Scientist: The target is a bacterial phosphoribosyltransferase: MFTVRTRDNYKYFKLVHGKRDLVLSWKKGKSEFPQELYEQLVKVVERYFCGFDILTVPAPSFHDYSDNYPIWEIAKKVARDTGMEAKVLFPEKSGKTRKHYTGWRQKKVQDIKLGPGFFVLVIDDIVTTGNTMGITFEAILRKGSYPCGLVIT

The starting design is a 92-residue minibinder: MPTRIEAKRHPPPDELSRDDDEDNRIIEVIVYRVPDDDKGDFYIVILIFANGAVIIFIANEDKKIRMFFAFSPNGEDRDYHFDLDAILSLAE

In silico complex, binder last:
């Protein structure tokens, strides 16, 4: 049983439902990523999604890639276990967040190094408003490549 | 000359047509096999739902997804549930 959620600008596949608190606990460093959830993610990617050219993650807000960016660590493991190429497409932090209800966009679209014609799988942990996924997709689309989302919850 | 794309229309697989509610009821699956000498042949698989929604998968010969699109009537945010194995098994 698979779930696809439609959203305004971008569509993504959801791995599980109702696991937000568990994923947030891991994201905050309060627990390890559940092994059963990791095994499910790997199985789904290997079975259905390993045909993408590039596996990536959105730009971090606060983490460094070399300093335990949680979803990047998961994405690297998935790529190793499925034979995919994990690639950092968003090397700069997304750090410029507008904290205003008058500016509904909170992050700017990065100018990334990416050639045209690549199928890119973007893995993220949680989608709330879709803003992160939307700006990630826009950056890839601006380079003539094709993003799809896979979200844990 | 490229080979013509052939479309195969399928009724929904039996496991999807049993007790489906109107929001998840698939009424048709259309499969195109598309030749591509450079990257290998691929499939376009189209799910048509009773509420007018459409989900499209683009998959390689090994039935690995490369891309998908989903369109709801009136742009509604909505979850669509289906058996992906049953759907992809229709690609030949």
């Amino acid at each position: 049983m698979f779930t696809v959620r439609t959203r305004d600008n971008y569509k993504y596949f959801k791995l599980v439902h109702g696991k937000r608190d568990l994923v947030l606990s891991w994201k905050k460093g309060k627990s390890e990523f559940p092994q059963e959830l990791y095994e499910q993610l790997v199985k789904v990617v290997e079975r259905y999604f390993c045909g993408f050219d590039i596996l990536t993650v959105p730009a971090p807000s606060f983490h460094d890639y070399s300093d335990n960016y949680p979803i990047w660590e998961i994405a690297k493991k998935v790529a190793r276990d499925t034979g995919m190429e994990a690639k950092v497409l968003f090397p700069e932090k997304s750090g410029k967040t507008r904290k205003h209800y008058t500016g509904w966009r909170q992050k700017k679209v990065q100018d990334i190094k990416l050639g045209p014609g690549f199928f890119v799988l973007v893995i993220d942990d949680i989608v709330t408003t879709g803003n992160t996924m939307g700006i990630t997709f826009e950056a890839i689309l601006r380079k003539g490549s094709y993003p799809c989302g896979l979200v844990i919850t | 000359m490229p080979t013509r794309i052939e479309a195969k229309r399928h009724p929904p697989p039996d496991e999807l047509s049993r007790d489906d509610d109107e929001d998840n009821r698939i009424i048709e699956v259309i499969v195109y096999r598309v030749p591509d000498d450079d990257k290998g042949d691929f499939y376009i698989v189209i799910l048509i739902f009773a509420n007018g929604a459409v989900i499209i998968f683009i998959a390689n010969e090994d039935k690995k997804i490369r891309m998908f699109f989903a369109f709801s009537p009136n742009g509604e945010d909505r979850d669509y549930h289906f058996d992906l194995d049953a759907i992809l098994s229709l690609a030949e």

Where do they meet?

Colleague: The binder's sixth strand pairs with the target's N-terminal strand at F2, V4 and T6. Its fifth strand lies against target K11, F13, F119, Y146 and C148, while a loop and a helix meet the target's helical stretch from E46 to F49. All structures and binding outcomes here come from computation, not experiment. Each mutant is built on and compared with the best design so far, the reference.

Scientist: Should I expect L84N to leave binding intact, or change it?

Colleague: Change it, much for the worse, in the prediction. L84, in the binder's helix, rests against target F2 and Y48. With asparagine, no reliable complex emerges. A small polar amide is probably a poor partner for those two aromatic rings.

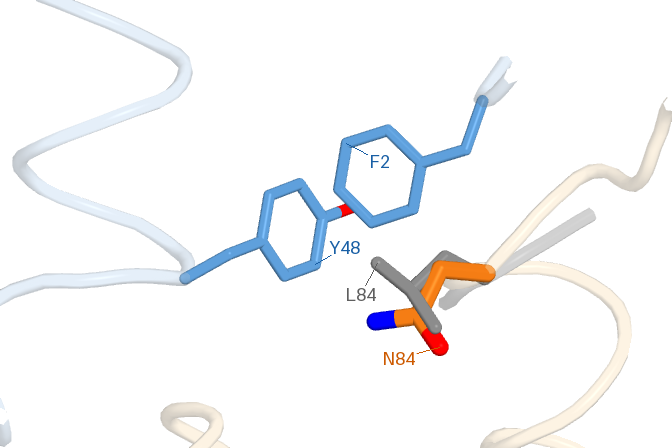
L84N beside target F2 and Y48, with the old side chain in gray, the new one in orange and target residues in blue. Each close-up shows one of several predicted models, with close polar atoms joined by dashes; the text goes by what most predictions agree on, which may be fewer bonds.

Scientist: What's the verdict on A70V?

Colleague: Favourable: predicted binding improves. On the binder's fifth strand, alanine touches only target K11, whereas valine also reaches T6. Its branched side chain suits a strand and likely fills spare room, although binder E76 loses a hydrogen bond to T6. A70V enters the reference.

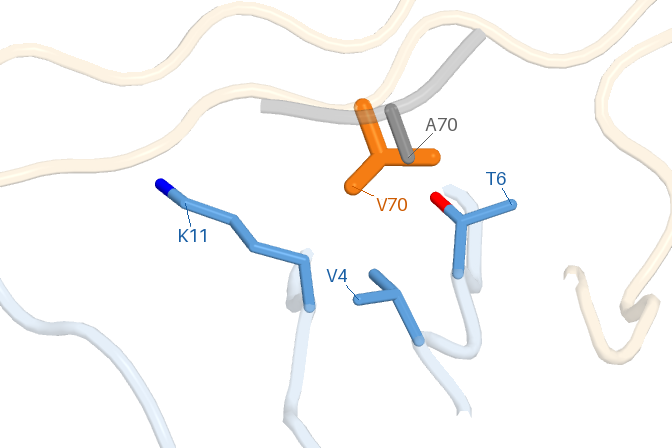
A70V with target V4, T6 and K11.

Scientist: Does the F68L mutant hold on to the target more tightly?

Colleague: Yes, the model suggests so. On the same strand, phenylalanine contacts target K11, Y12, F13 and C148. Leucine keeps them all and adds V4, and binder I65 now reaches target F13. A smaller, more flexible hydrophobe may settle into this spot more easily. F68L is carried forward.

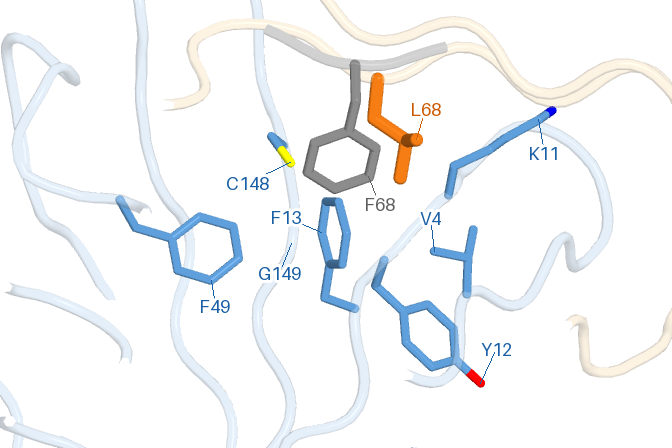
F68L among target V4, K11, Y12, F13, F49 and C148.

Scientist: Where does D79E stand relative to the reference?

Colleague: Behind it in predicted binding. D79, on the binder's sixth strand, touches target T3 and forms salt bridges with R5 and K14. Glutamate keeps the K14 bridge but merely lies against R5. The charge is unchanged, so the extra methylene probably misplaces the carboxylate.

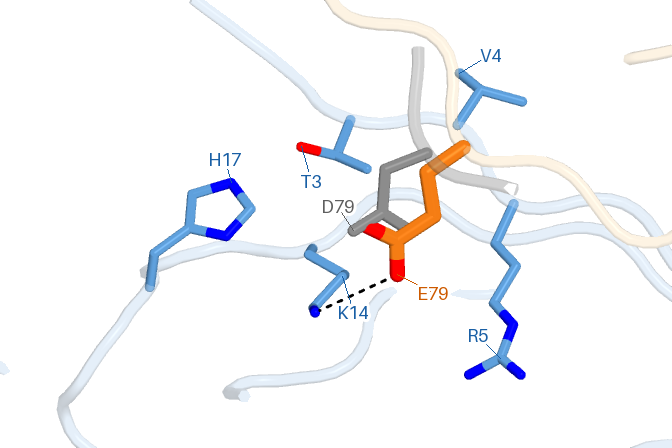
D79E with target T3, V4, R5, K14 and H17.

Scientist: Does binding rise after I65S?

Colleague: No, it is predicted to fall steeply. Binder I65 sits in a loop, making a backbone hydrogen bond with target Y48 while its side chain nestles against F13, F49 and F52. The serine mutant has no dependable pose. Serine could make the same backbone bond, so the missing hydrophobic bulk is the likely cause.

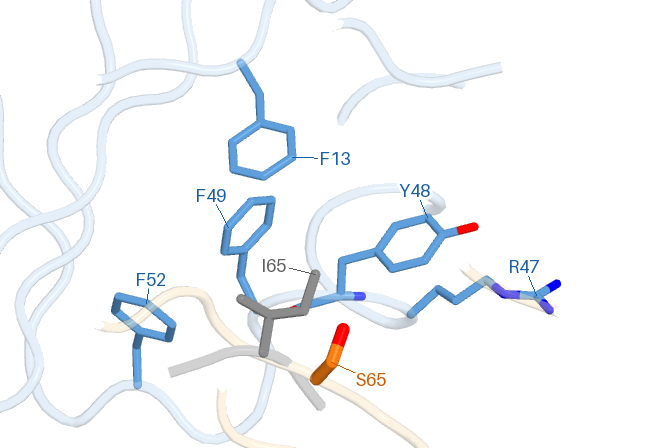
I65S with target F13, R47, Y48, F49 and F52.

Scientist: Should D79V be avoided?

Colleague: Yes, computed binding drops sharply. Valine lies against target T3 and R5 but forms neither of aspartate's salt bridges. Glutamate retains one and suffers less, which suggests that this basic patch wants a well-placed negative charge.

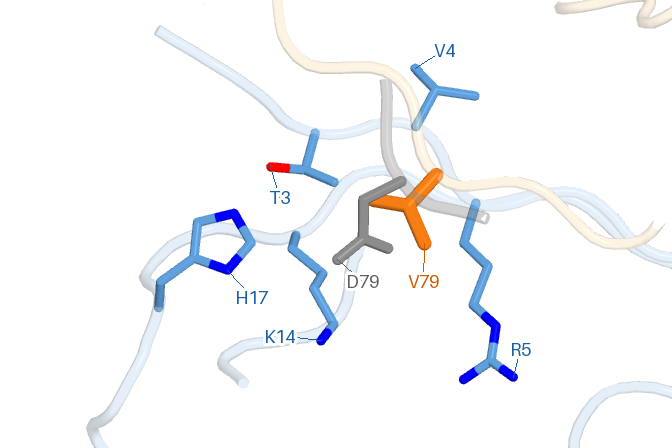
D79V with target T3, V4, R5, K14 and H17.

Scientist: Would L88E leave binding as it is, or change it?

Colleague: Change it, with a large predicted loss. L88, in the binder's helix, leans on target Y48. Glutamate finds no lasting partner, and binder D85 stops packing against Y48 too. A charged side chain presumably cannot cover that ring as leucine does.

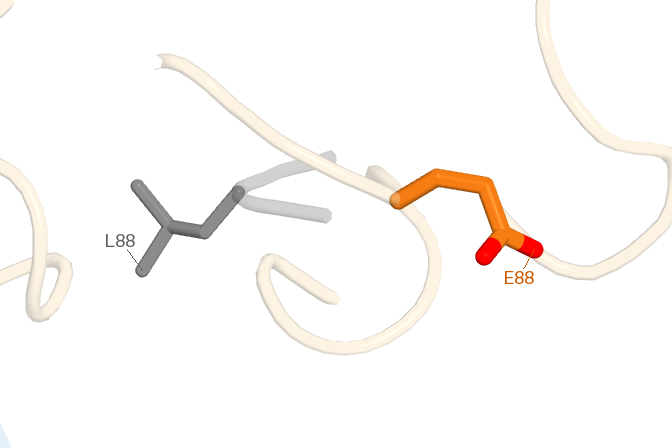
L88E, with the old binder laid onto the new pose and no target residue near enough to draw.

Scientist: What's the verdict on L68Y?

Colleague: Very unfavourable, with much weaker binding expected. Binder L68 fits among target V4, K11, Y12, F13 and C148, and tyrosine leaves the complex without a credible pose. Phenylalanine already trails leucine here, so a ring with an added hydroxyl may be both too large and too polar.

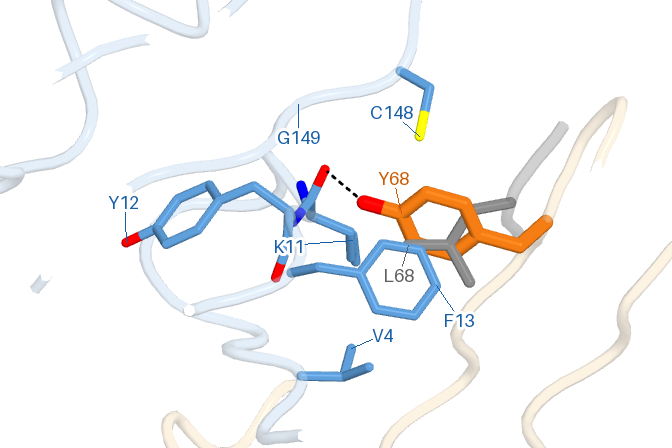
L68Y among target V4, K11, Y12, F13, C148 and G149.

Scientist: Does R66K give a tighter hold?

Colleague: Seemingly not; the modelled grip loosens. R66, on the binder's fifth strand, hydrogen-bonds to the backbone of target G51 and lies against F119. Lysine touches both but loses the bond, perhaps because it lacks the reach and multiple donors of arginine's guanidinium group.

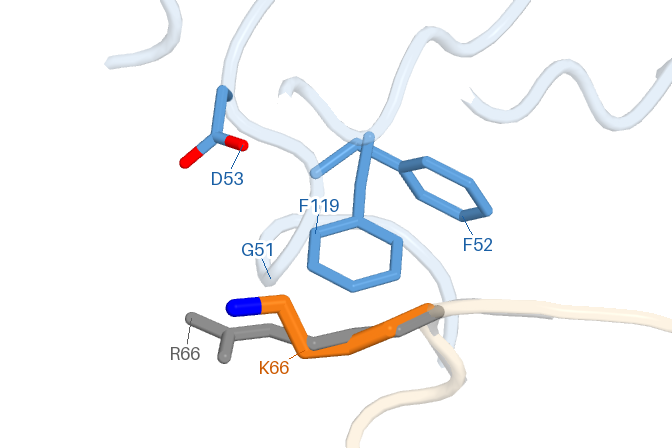
R66K with target G51, F52, D53 and F119.

Scientist: Where does M67G stand against the reference?

Colleague: Ahead, by the prediction. On the fifth strand, methionine contacts target F119 and Y146, while glycine only grazes F52 and F119. However, binder F69 now meets Y146, D77 bonds to the backbone of target D8, and D79 gains a salt bridge with R7. Removing the side chain may let the binder reseat, even though R66 gives up its bond to target G51. M67G joins the reference.

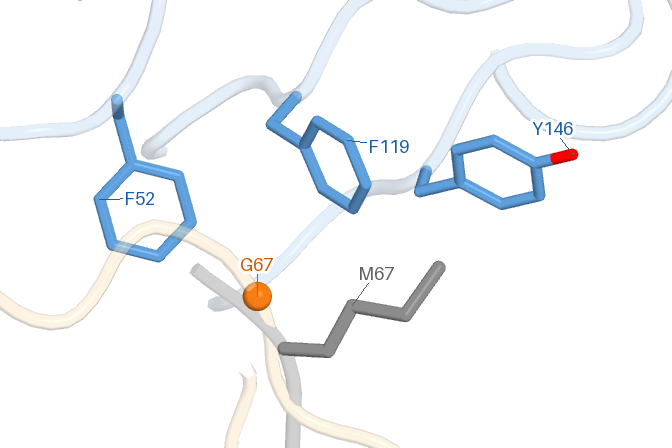
M67G with target F52, F119 and Y146.

Scientist: Does binding rise after I5L?

Colleague: No, it stays about flat in the model. This binder loop position makes no persistent contact with the target as either residue, so little change is unsurprising. The reference keeps I5.

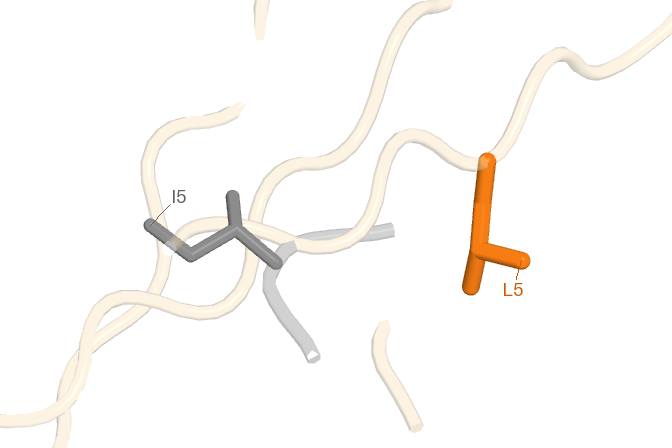
I5L, with the old binder laid onto the new pose and no target residue close enough to show.

Scientist: Should the combination of R18D, K39R and H81T be avoided?

Colleague: No, it boosts predicted binding. Binder positions 18 and 39 lie in loops, with no stable target contact before or after. On the sixth strand, threonine keeps histidine's hydrogen bond to target T3 and packs against M1 instead of T3. Binder L68 and R78 also gain backbone hydrogen bonds to target K11 and R7, respectively. Threonine suits strands, but no swap is tested alone, so none can take the credit. All three are carried forward.

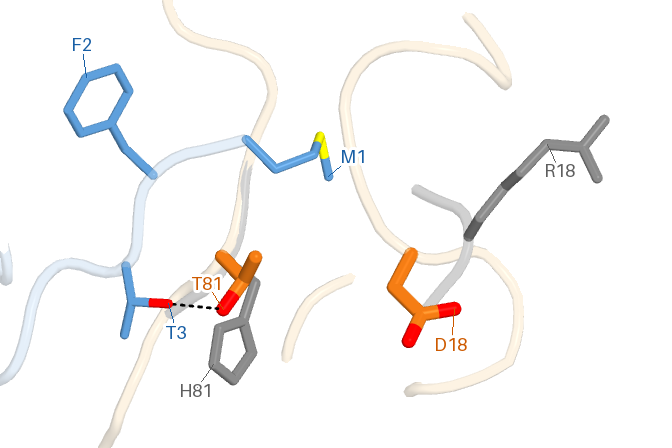
H81T and R18D, with target M1, F2 and T3.

Scientist: Should I expect F69D to preserve binding, or change it?

Colleague: Change it, for the worse, as modelled. F69, on the binder's fifth strand, rests against target F119 and Y146. Aspartate trades those contacts for a salt bridge with K11, and binder L68 loses its backbone bond to that lysine. The ion pair apparently cannot repay the lost aromatic packing.

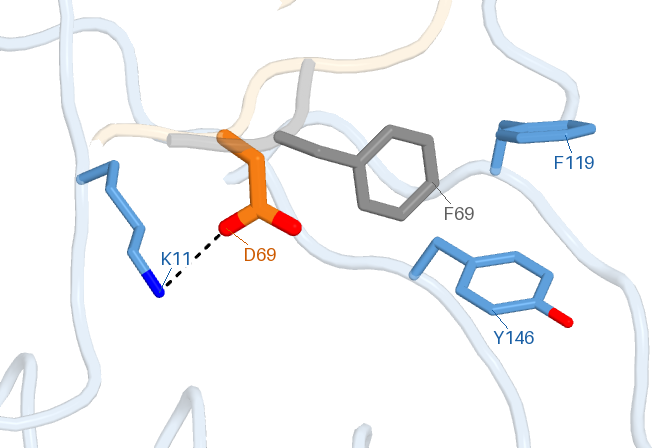
F69D with target K11, F119 and Y146.

Scientist: What's the verdict on F57I?

Colleague: Unfavourable, with weaker predicted binding. F57 reaches from the binder's fourth strand to target F13. Isoleucine loses that contact, and the backbone bonds from binder L68 and R78 to target K11 and R7 go too. It is hydrophobic but probably too short.

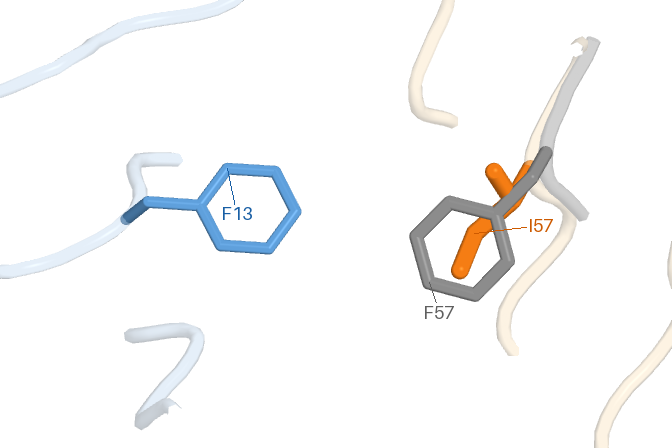
F57I beside target F13.

Scientist: Does I65S, made on the present reference, hold on more tightly?

Colleague: Seemingly not; its computed grip is again far looser. Binder I65 now lies against target F49 and F52, still bonded to the Y48 backbone, and serine again yields no trustworthy pose. The need for a hydrophobe here appears to outlast the changes nearby.

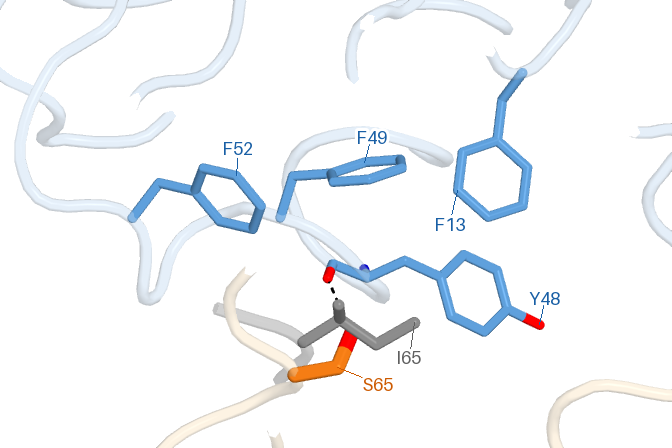
I65S with target F13, Y48, F49 and F52.

Scientist: Where does a mutant combining F57I, R66Q and L88I stand?

Colleague: Far behind the reference in predicted binding. Binder I57 again loses target F13. Q66 hydrogen-bonds to the backbone of target G51, which arginine now only touches, and reaches F119. I88 keeps leucine's contact with target Y48. Elsewhere, binder F69 loses target Y146, and the backbone bonds to K11 and R7 disappear. F57I is harmful alone, but the larger loss cannot be pinned on one swap.

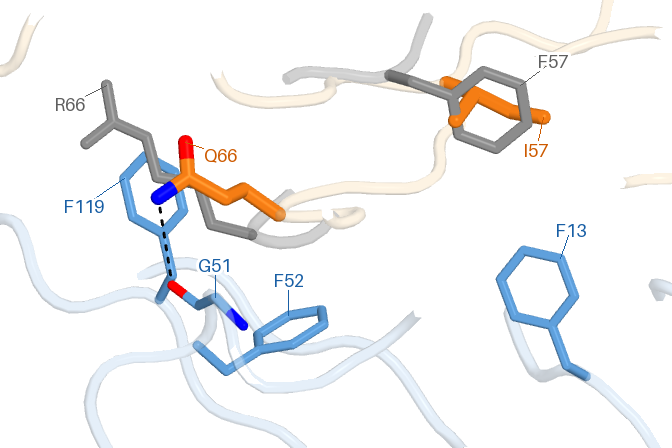
R66Q and F57I, with target F13, G51, F52 and F119.

Scientist: Does binding rise with I65Y, L68I and D79Y together?

Colleague: No, it falls a long way in the prediction, and no convincing complex forms. In the reference, binder I65 meets target F49 and F52, L68 meets K11, F13 and C148, and D79 bridges to R5 and R7. Tyrosine may crowd position 65, isoleucine branches differently from leucine, and Y79 has no charge. Any of these could contribute.

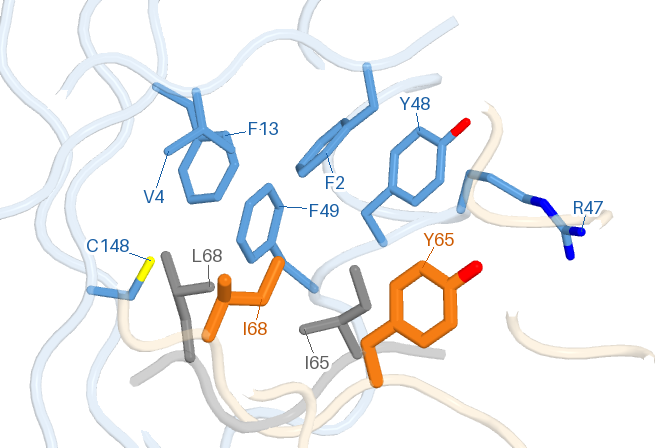
I65Y and L68I, with target F2, V4, F13, R47, Y48, F49 and C148.

Scientist: Should L84Y be avoided?

Colleague: Yes, expected binding drops, though less drastically than with asparagine. Tyrosine keeps leucine's contacts with target F2 and Y48, but the binder's bonds around target R7 and D8 rearrange, with some lost and others gained. The bulkier ring may shift the pose, though the contacts don't settle the cause.

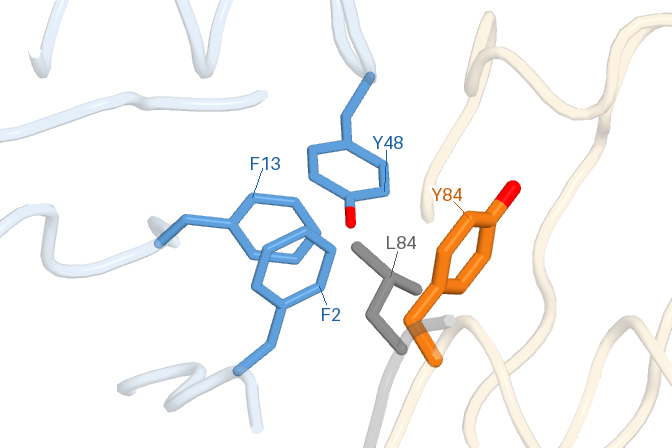
L84Y with target F2, F13 and Y48.

Scientist: Which design comes out best overall?

Colleague: The one carrying R18D, K39R, M67G, F68L, A70V and H81T. It is predicted to bind far better than the start, with a confidently modelled interface. Its sequence is: MPTRIEAKRHPPPDELSDDDDEDNRIIEVIVYRVPDDDRGDFYIVILIFANGAVIIFIANEDKKIRGLFVFSPNGEDRDYTFDLDAILSLAE

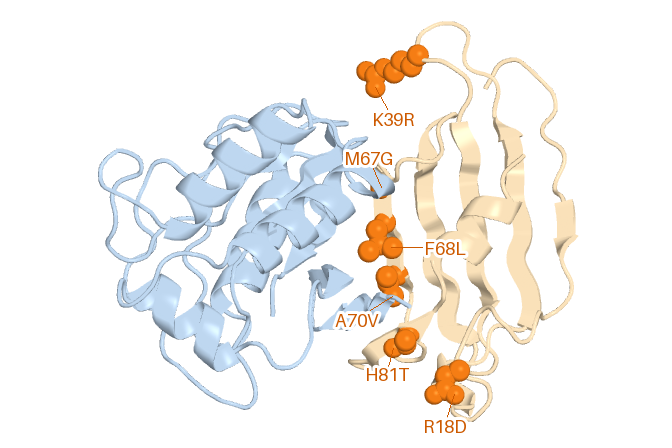
The whole final complex, with the target in pale blue, the binder in pale orange and side chains that differ from the start as orange spheres.

Scientist: So what does this target want from a binder?

Colleague: The predictions favor a strand, here binder R78, Y80 and F82, paired with the backbone of target T6, V4 and F2, and flanked by well-fitted hydrophobes. On the binder, that means isoleucine at 65 against target F49 and F52, leucine at 68 against F13 and C148, valine at 70 against T6 and K11, and leucines at 84 and 88 against Y48. Phenylalanine suits 57, facing target F13, and 69, facing F119 and Y146, while glycine beats methionine at 67.

Among polar positions, they favor aspartate at 79 for the target's basic patch around R5, and arginine over lysine at 66. Binder K64 and D85 also bond to the target's helix, though neither is varied. The swaps to avoid put small polar or charged side chains at 65, 69, 84 or 88, put aromatic rings at 68 or tyrosine at 84, shorten 57, or lengthen or neutralize the acid at 79.